The target is the lichenan-specific phosphotransferase enzyme IIB component from Bacillota.

Target sequence: MKNIMLMCNAGMSTSVLVRKMERVVEERNLELTIWAISETDFEKNWRKADAILLGPQVNYMKDKVIETVGDNVSVAVIDIVDYGRMNGEKVLDLAISLL

Starting nanobody, numbered sequentially along the chain: EVQLVESGGGLVQAGGFLRLSCELRGSTFSVYAMAWFRQAPGKEREFVAGMTPDGDKTEFVKGRFTISRDNAKSTVYLQMSSLKPEDTAIYFCARAFHGGTPWDDLDDYYWGRGTQVTVSS

All structures and binding changes here are computational predictions, and none has been checked by measurement.

## Step 1: Y32I

The binder's Tyr32, in the CDR1 loop, rests against the target's Thr33 and Trp35 and hydrogen-bonds to the backbone of Ile34 between them. If I had to sum up the prediction for Y32I, it'd be "far worse", so the starting design remains the reference, the best design so far.

Ile32 still touches target Thr33 and Trp35, but the hydrogen bond is gone, as are more distant ones to target Ser15 and Arg19. Hydrophobic contact alone seems insufficient here.

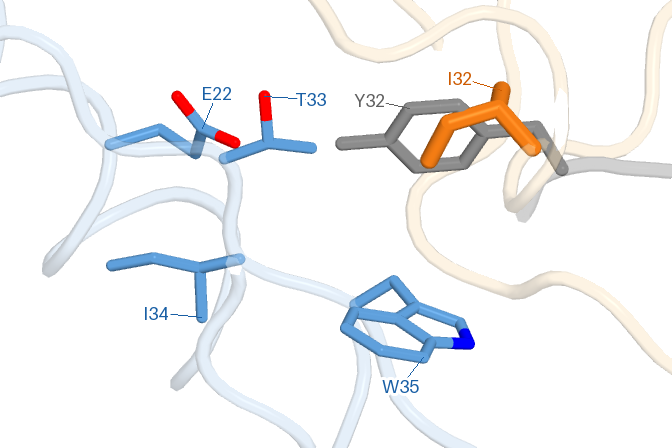
Y32I, with the old side chain in gray, the new one in orange, and target Glu22, Thr33, Ile34 and Trp35 in blue. The close-ups each come from a single predicted structure, whose polar contacts are dashed; a bond that most other predictions lack is treated as absent in the text.

## Step 2: F97Y

In the binder's CDR3, Phe97 lies along a target helix at Ser15, Val18, Arg19 and Glu22, while its backbone pairs with that of target Ala36. In silico, the F97Y variant's affinity improves, and it becomes the new reference.

Tyr97 keeps these contacts except for Glu22, which the binder's Val2 now touches. A hydroxyl may suit this partly polar surface, but the contacts don't clearly explain the gain.

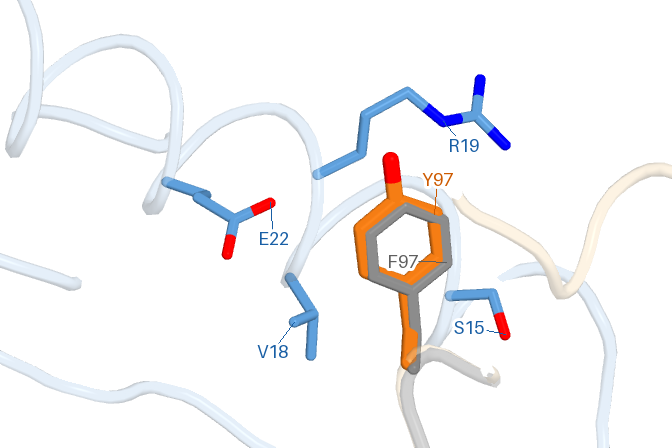
F97Y beside target Ser15, Val18, Arg19 and Glu22.

## Step 3: G99F

Gly99, also in CDR3, makes its own backbone-to-backbone hydrogen bond with target Ala36. Here is the call for G99F: predicted binding is about flat, and the reference stays.

Phe99 keeps the bond and reaches target Trp35, Ile37, Asp41 and Asn45, while the binder's His98 picks up Ile37. The cost of fitting in a bulky ring may cancel the value of the added contact.

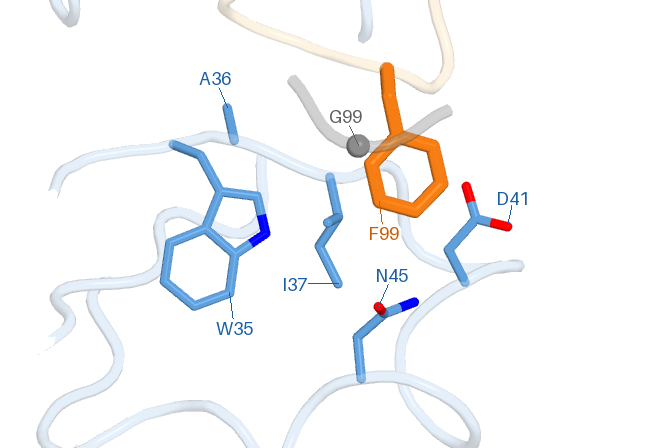
G99F with target Trp35, Ala36, Ile37, Asp41 and Asn45.

## Step 4: D107A

The binder's Asp107, in CDR3, hydrogen-bonds through its backbone to target Arg19. Predicted binding strength for D107A seems lower than for the reference, so the swap is dropped.

Ala107 has the same backbone atoms, yet makes no lasting contact. The aspartate side chain may help position the loop, or its charge may favor sitting near the arginine.

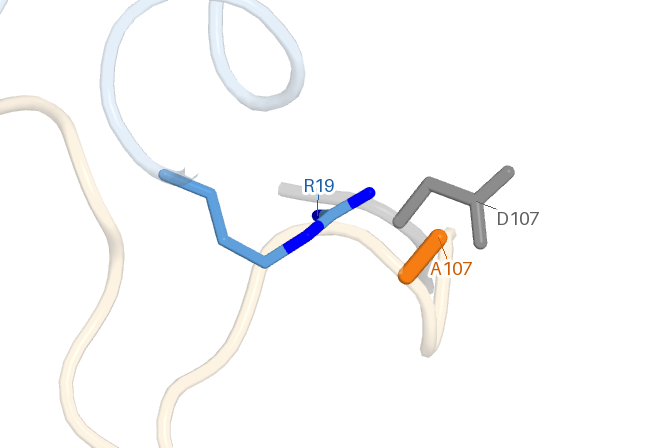
D107A next to target Arg19.

## Step 5: G26N

Gly26 in CDR1 only grazes the target's Met1. In the model, the G26N variant engages the target far less strongly than the reference does.

Asn26 finds no stable partner, the binder's Thr28 loses its snug fit against target Asn3, and binder Val2 leaves target Glu22. Glycine may permit a loop shape that places other residues well.

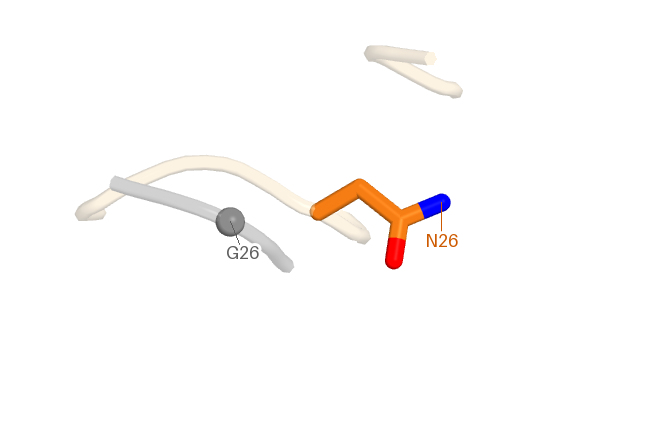
G26N, with no target residue near enough to be drawn.

## Step 6: D105V

Asp105 in CDR3 makes only glancing contact with target Met12. With D105V, the binder's computed affinity falls, and the reference holds.

Val105 does not settle against the target. The binder's Asp108 gains a salt bridge to target Arg19 but loses its hydrogen bond to target Ser15, and binder Asp107 loses its bond to Arg19. The loop appears to rearrange at a net cost.

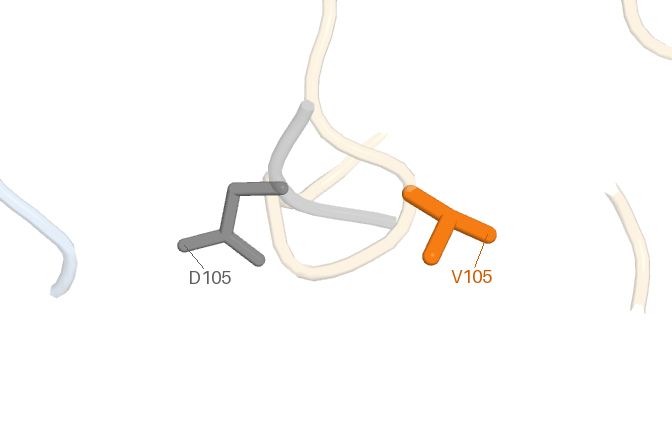
D105V, with the old binder laid onto the new pose and no target residue close enough to draw.

## Step 7: Y97I

The binder's Tyr97 covers Ser15, Val18 and Arg19 on the target helix. In a word, the prediction for Y97I is worse, and by a wide margin.

The variant cannot be placed reliably on the target, so there are no new contacts to read. A short, branched side chain probably cannot replace the ring's broad face.

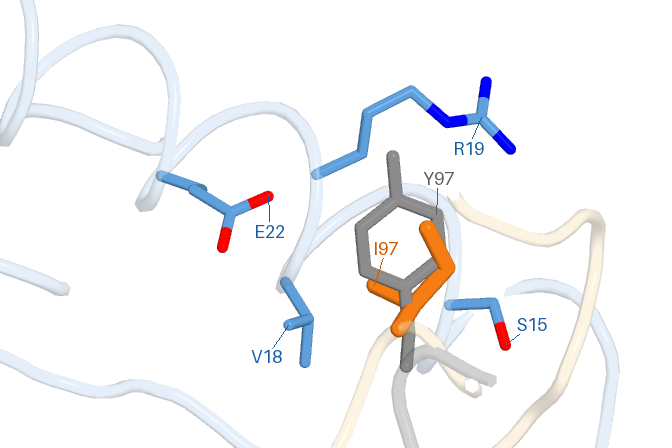
Y97I laid onto the earlier pose, with target Ser15, Val18, Arg19 and Glu22.

## Step 8: D54Y

In CDR2, Asp54 forms salt bridges with the target's Lys44 and Lys48. In silico, the D54Y variant's affinity declines sharply relative to the reference.

Tyr54 leans on target Lys44 and Asn45 and hydrogen-bonds to the latter. The binder's Asp56 takes up a bridge to Lys44, while its Thr28 lets go of target Asn3. The new contacts apparently cannot make up for a well-placed negative charge.

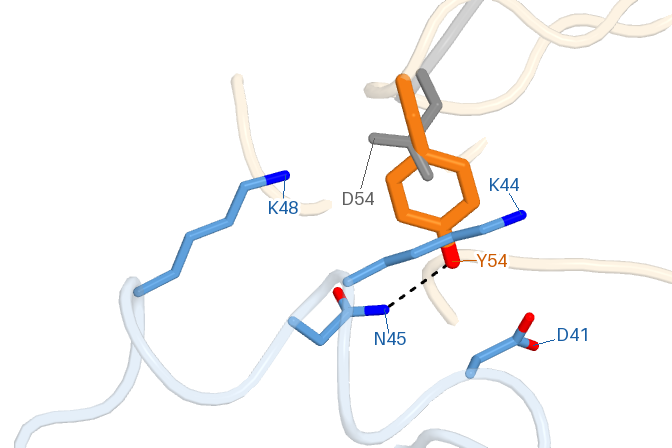
D54Y among target Asp41, Lys44, Asn45 and Lys48.

## Step 9: D56F

Asp56, further along CDR2, has no persistent contact with the target in the reference. The computed call for D56F is that binding is far down.

No dependable binding arrangement emerges, and direct contacts don't explain why. The aspartate may support the loop's shape or attract the target's lysines from a distance.

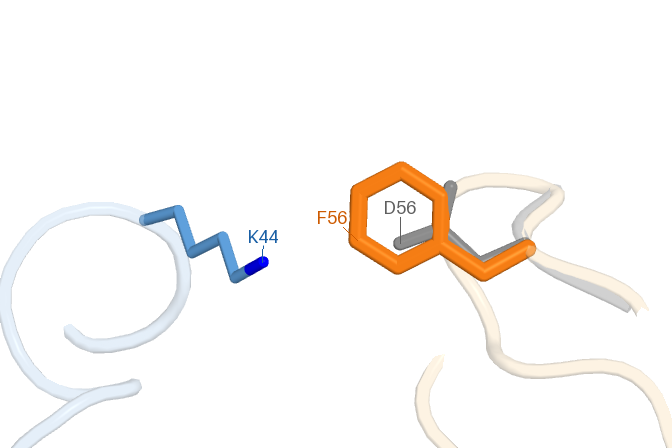
D56F laid onto the earlier pose, near target Lys44.

## Step 10: Y32E

In the reference, the binder's Tyr32 lies across the target strand from Thr33 to Trp35 and bonds to the backbone of Ile34. Modelled binding strength for Y32E seems much lower.

The variant's position on the target is uncertain. Glutamate removes the ring and would put a negative charge near target Glu22, and either could hurt.

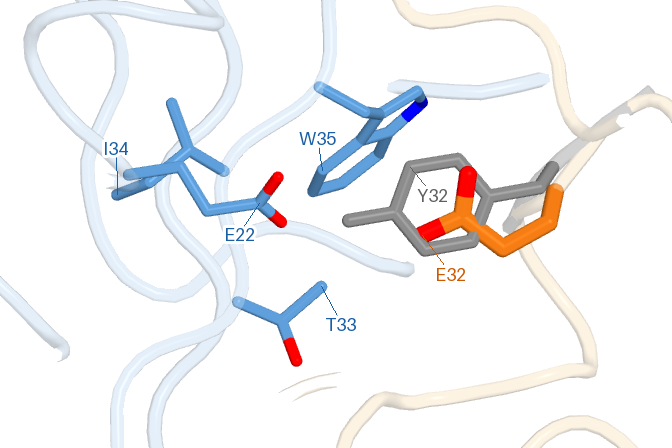
Y32E laid onto the earlier pose, with target Glu22, Thr33, Ile34 and Trp35.

## Step 11: Y110L

Tyr110, at the end of CDR3, just brushes target Glu22. The Y110L variant is predicted to engage the target less strongly than the reference does.

Leu110 makes no regular contact, and the binder's Val2 also comes away from Glu22. The tyrosine may work indirectly, bracing nearby parts of the nanobody.

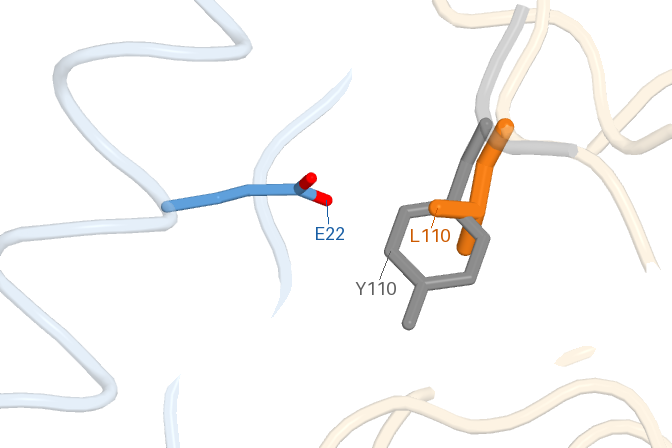
Y110L near target Glu22.

## Step 12: Y97H

This swap puts a smaller, more polar ring where the binder's Tyr97 meets target Ser15, Val18 and Arg19. With Y97H, expected affinity falls steeply.

The model gives no trustworthy placement. Together with the isoleucine result, this suggests that the helix needs a ring that is both broad and fairly hydrophobic.

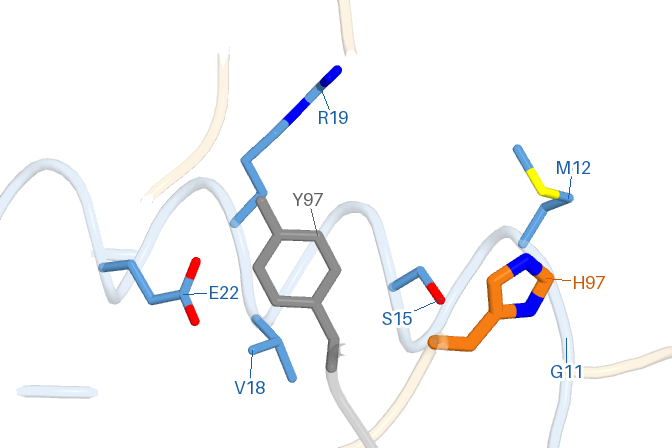
Y97H with target Gly11, Met12, Ser15, Val18, Arg19 and Glu22.

## Step 13: G99L

The binder's Gly99 still offers only its backbone bond to target Ala36. My one-word summary of the prediction for G99L is "better", and the swap joins F97Y in the reference.

Leu99 keeps the bond and nestles against target Trp35 and Ile37. Binder His98 gains a hydrogen bond to the backbone of target Cys8 and a contact with Ala10. Binder Glu1 now meets target Glu26, while binder Val2 leaves target Glu22. Leucine may succeed because it covers the hydrophobic patch without pressing on the target's polar Asp41 and Asn45, as phenylalanine does.

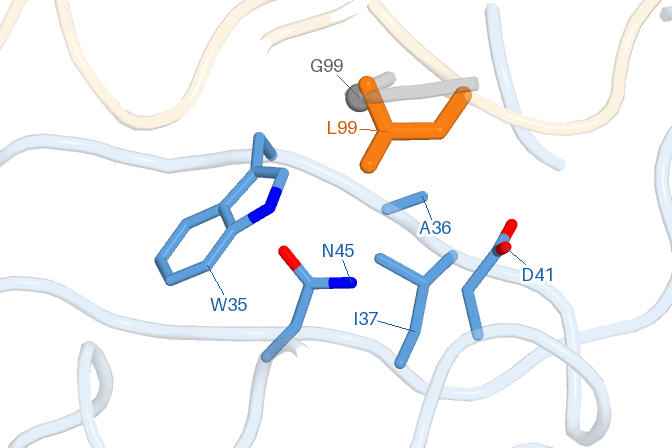
G99L with target Trp35, Ala36, Ile37, Asp41 and Asn45.

## Step 14: D54L

In this reference, the binder's Asp54 only skims target Lys44 and Lys48. Here is the call for D54L: predicted binding is down, by a lot.

The variant has no convincing docked position. With both tyrosine and leucine faring poorly, the negative charge probably matters even when the modelled contact is loose.

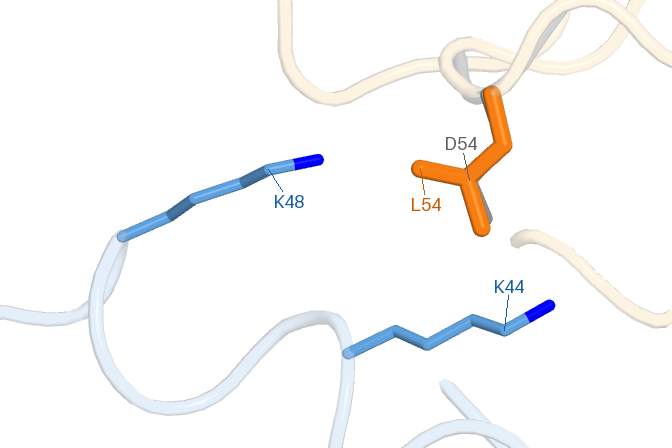
D54L laid onto the earlier pose, beside target Lys44 and Lys48.

## Step 15: S27R

Ser27 in CDR1 sits against target Thr33. Computed binding strength for S27R seems higher than for the reference, so this swap is carried forward too.

Arg27 keeps that contact and adds a salt bridge to target Glu26. The binder's framework residue Gln3 also hydrogen-bonds to Glu26, as binder Glu1 loses touch with it. The likely benefit is a long, positive side chain reaching an acid that serine cannot.

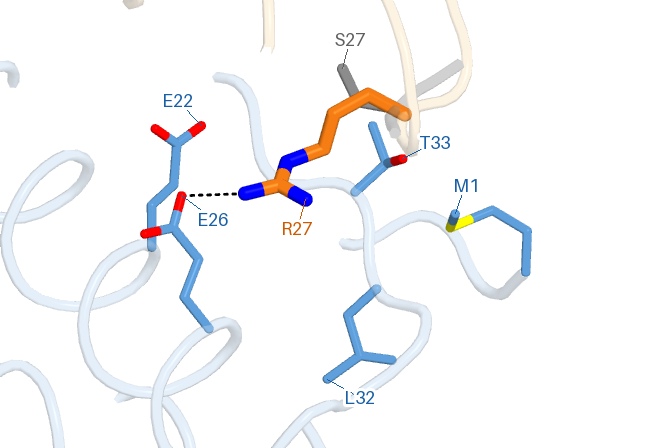
S27R with target Met1, Glu22, Glu26, Leu32 and Thr33.

## Step 16: Y32N

The binder's Tyr32 continues to touch target Thr33 and Trp35 and bond to the Ile34 backbone. In the prediction, the Y32N variant engages the target much less strongly than the reference does.

Its placement is unresolved. Asparagine can form hydrogen bonds, but it is probably too short to make this one and too small to cover the strand.

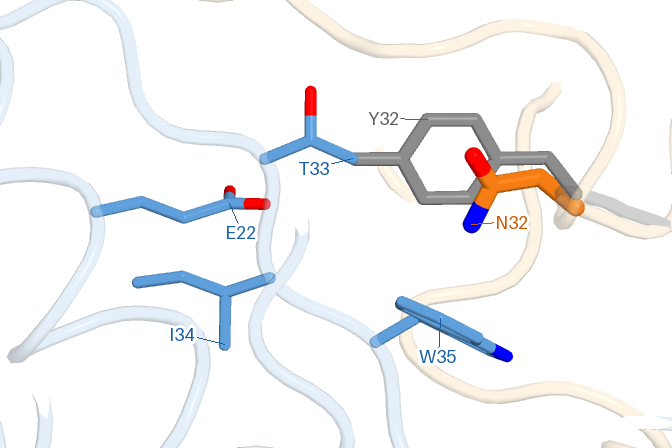
Y32N laid onto the earlier pose, with target Glu22, Thr33, Ile34 and Trp35.

## Step 17: V31P

Val31 in CDR1 tucks against target Trp35 and Lys48. With V31P, the binder's predicted affinity drops a long way.

No reliable complex emerges. Proline restricts the backbone and lacks an amide hydrogen, so it may distort the loop that presents the binder's Tyr32.

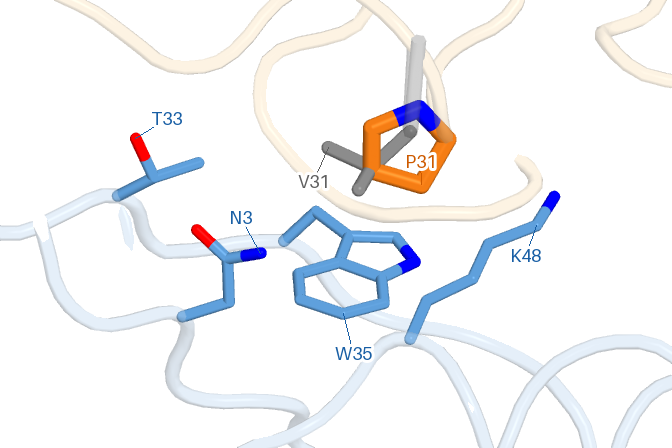
V31P laid onto the earlier pose, with target Asn3, Thr33, Trp35 and Lys48.

## Step 18: Y97F

The binder's Tyr97 now touches target Ser15, Val18, Arg19 and Glu22, and Y97F restores the starting residue. In a word, the prediction is neutral, and the reference keeps tyrosine.

Phe97 makes the same contacts, including the backbone bond to target Ala36. The ring seems to be what counts, and the hydroxyl's earlier advantage may depend on the surrounding sequence.

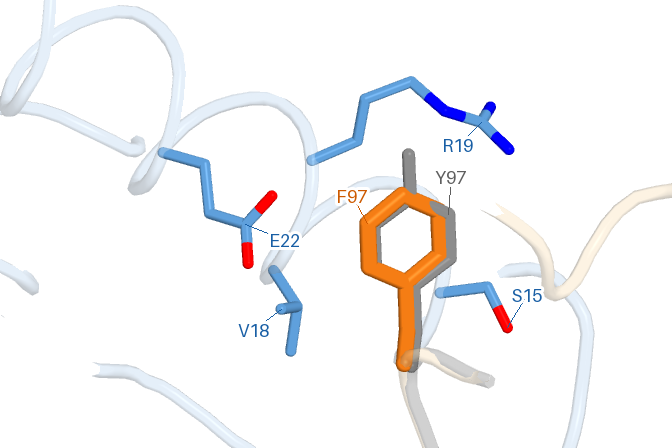
Y97F beside target Ser15, Val18, Arg19 and Glu22.

## The final design

The best design combines S27R, F97Y and G99L. It is predicted to bind far better than the start, and its interface is modelled with confidence.

Final sequence: EVQLVESGGGLVQAGGFLRLSCELRGRTFSVYAMAWFRQAPGKEREFVAGMTPDGDKTEFVKGRFTISRDNAKSTVYLQMSSLKPEDTAIYFCARAYHLGTPWDDLDDYYWGRGTQVTVSS

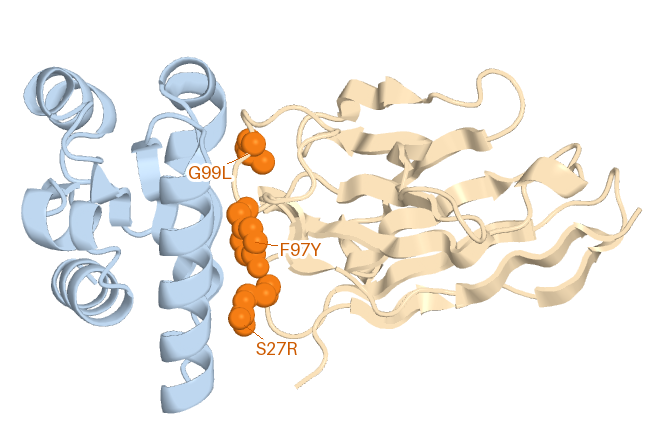
The final complex, with the target in pale blue, the binder in pale orange and the changed side chains (Arg27, Tyr97 and Leu99) as orange spheres.

## What this target wants

The predictions favor a binder that grips the target strand from Thr33 to Ile37 with both CDR1 and CDR3. In CDR1, that means tyrosine at 32 for its ring and hydrogen bond, valine at 31 against target Trp35, and arginine at 27 to reach target Glu26. In CDR3, positions 97 and 99 pair with the backbone of target Ala36. Position 97 does best with tyrosine or phenylalanine against the helix, and 99 with a medium-sized hydrophobic side chain such as leucine.

Around this core, the models favor aspartate at binder position 54, facing target Lys44 and Lys48. The binder's Thr28, Arg95, His98 and Asp108 also make hydrogen bonds or salt bridges across the interface, though no swap tests them.

The predictions argue against removing the large rings at 32 and 97, putting proline at 31, or trading the aspartates at 54, 56, 105 and 107 for hydrophobic residues. They also favor keeping the binder's Gly26 and Tyr110, since a residue with little direct contact may still hold the interface in shape.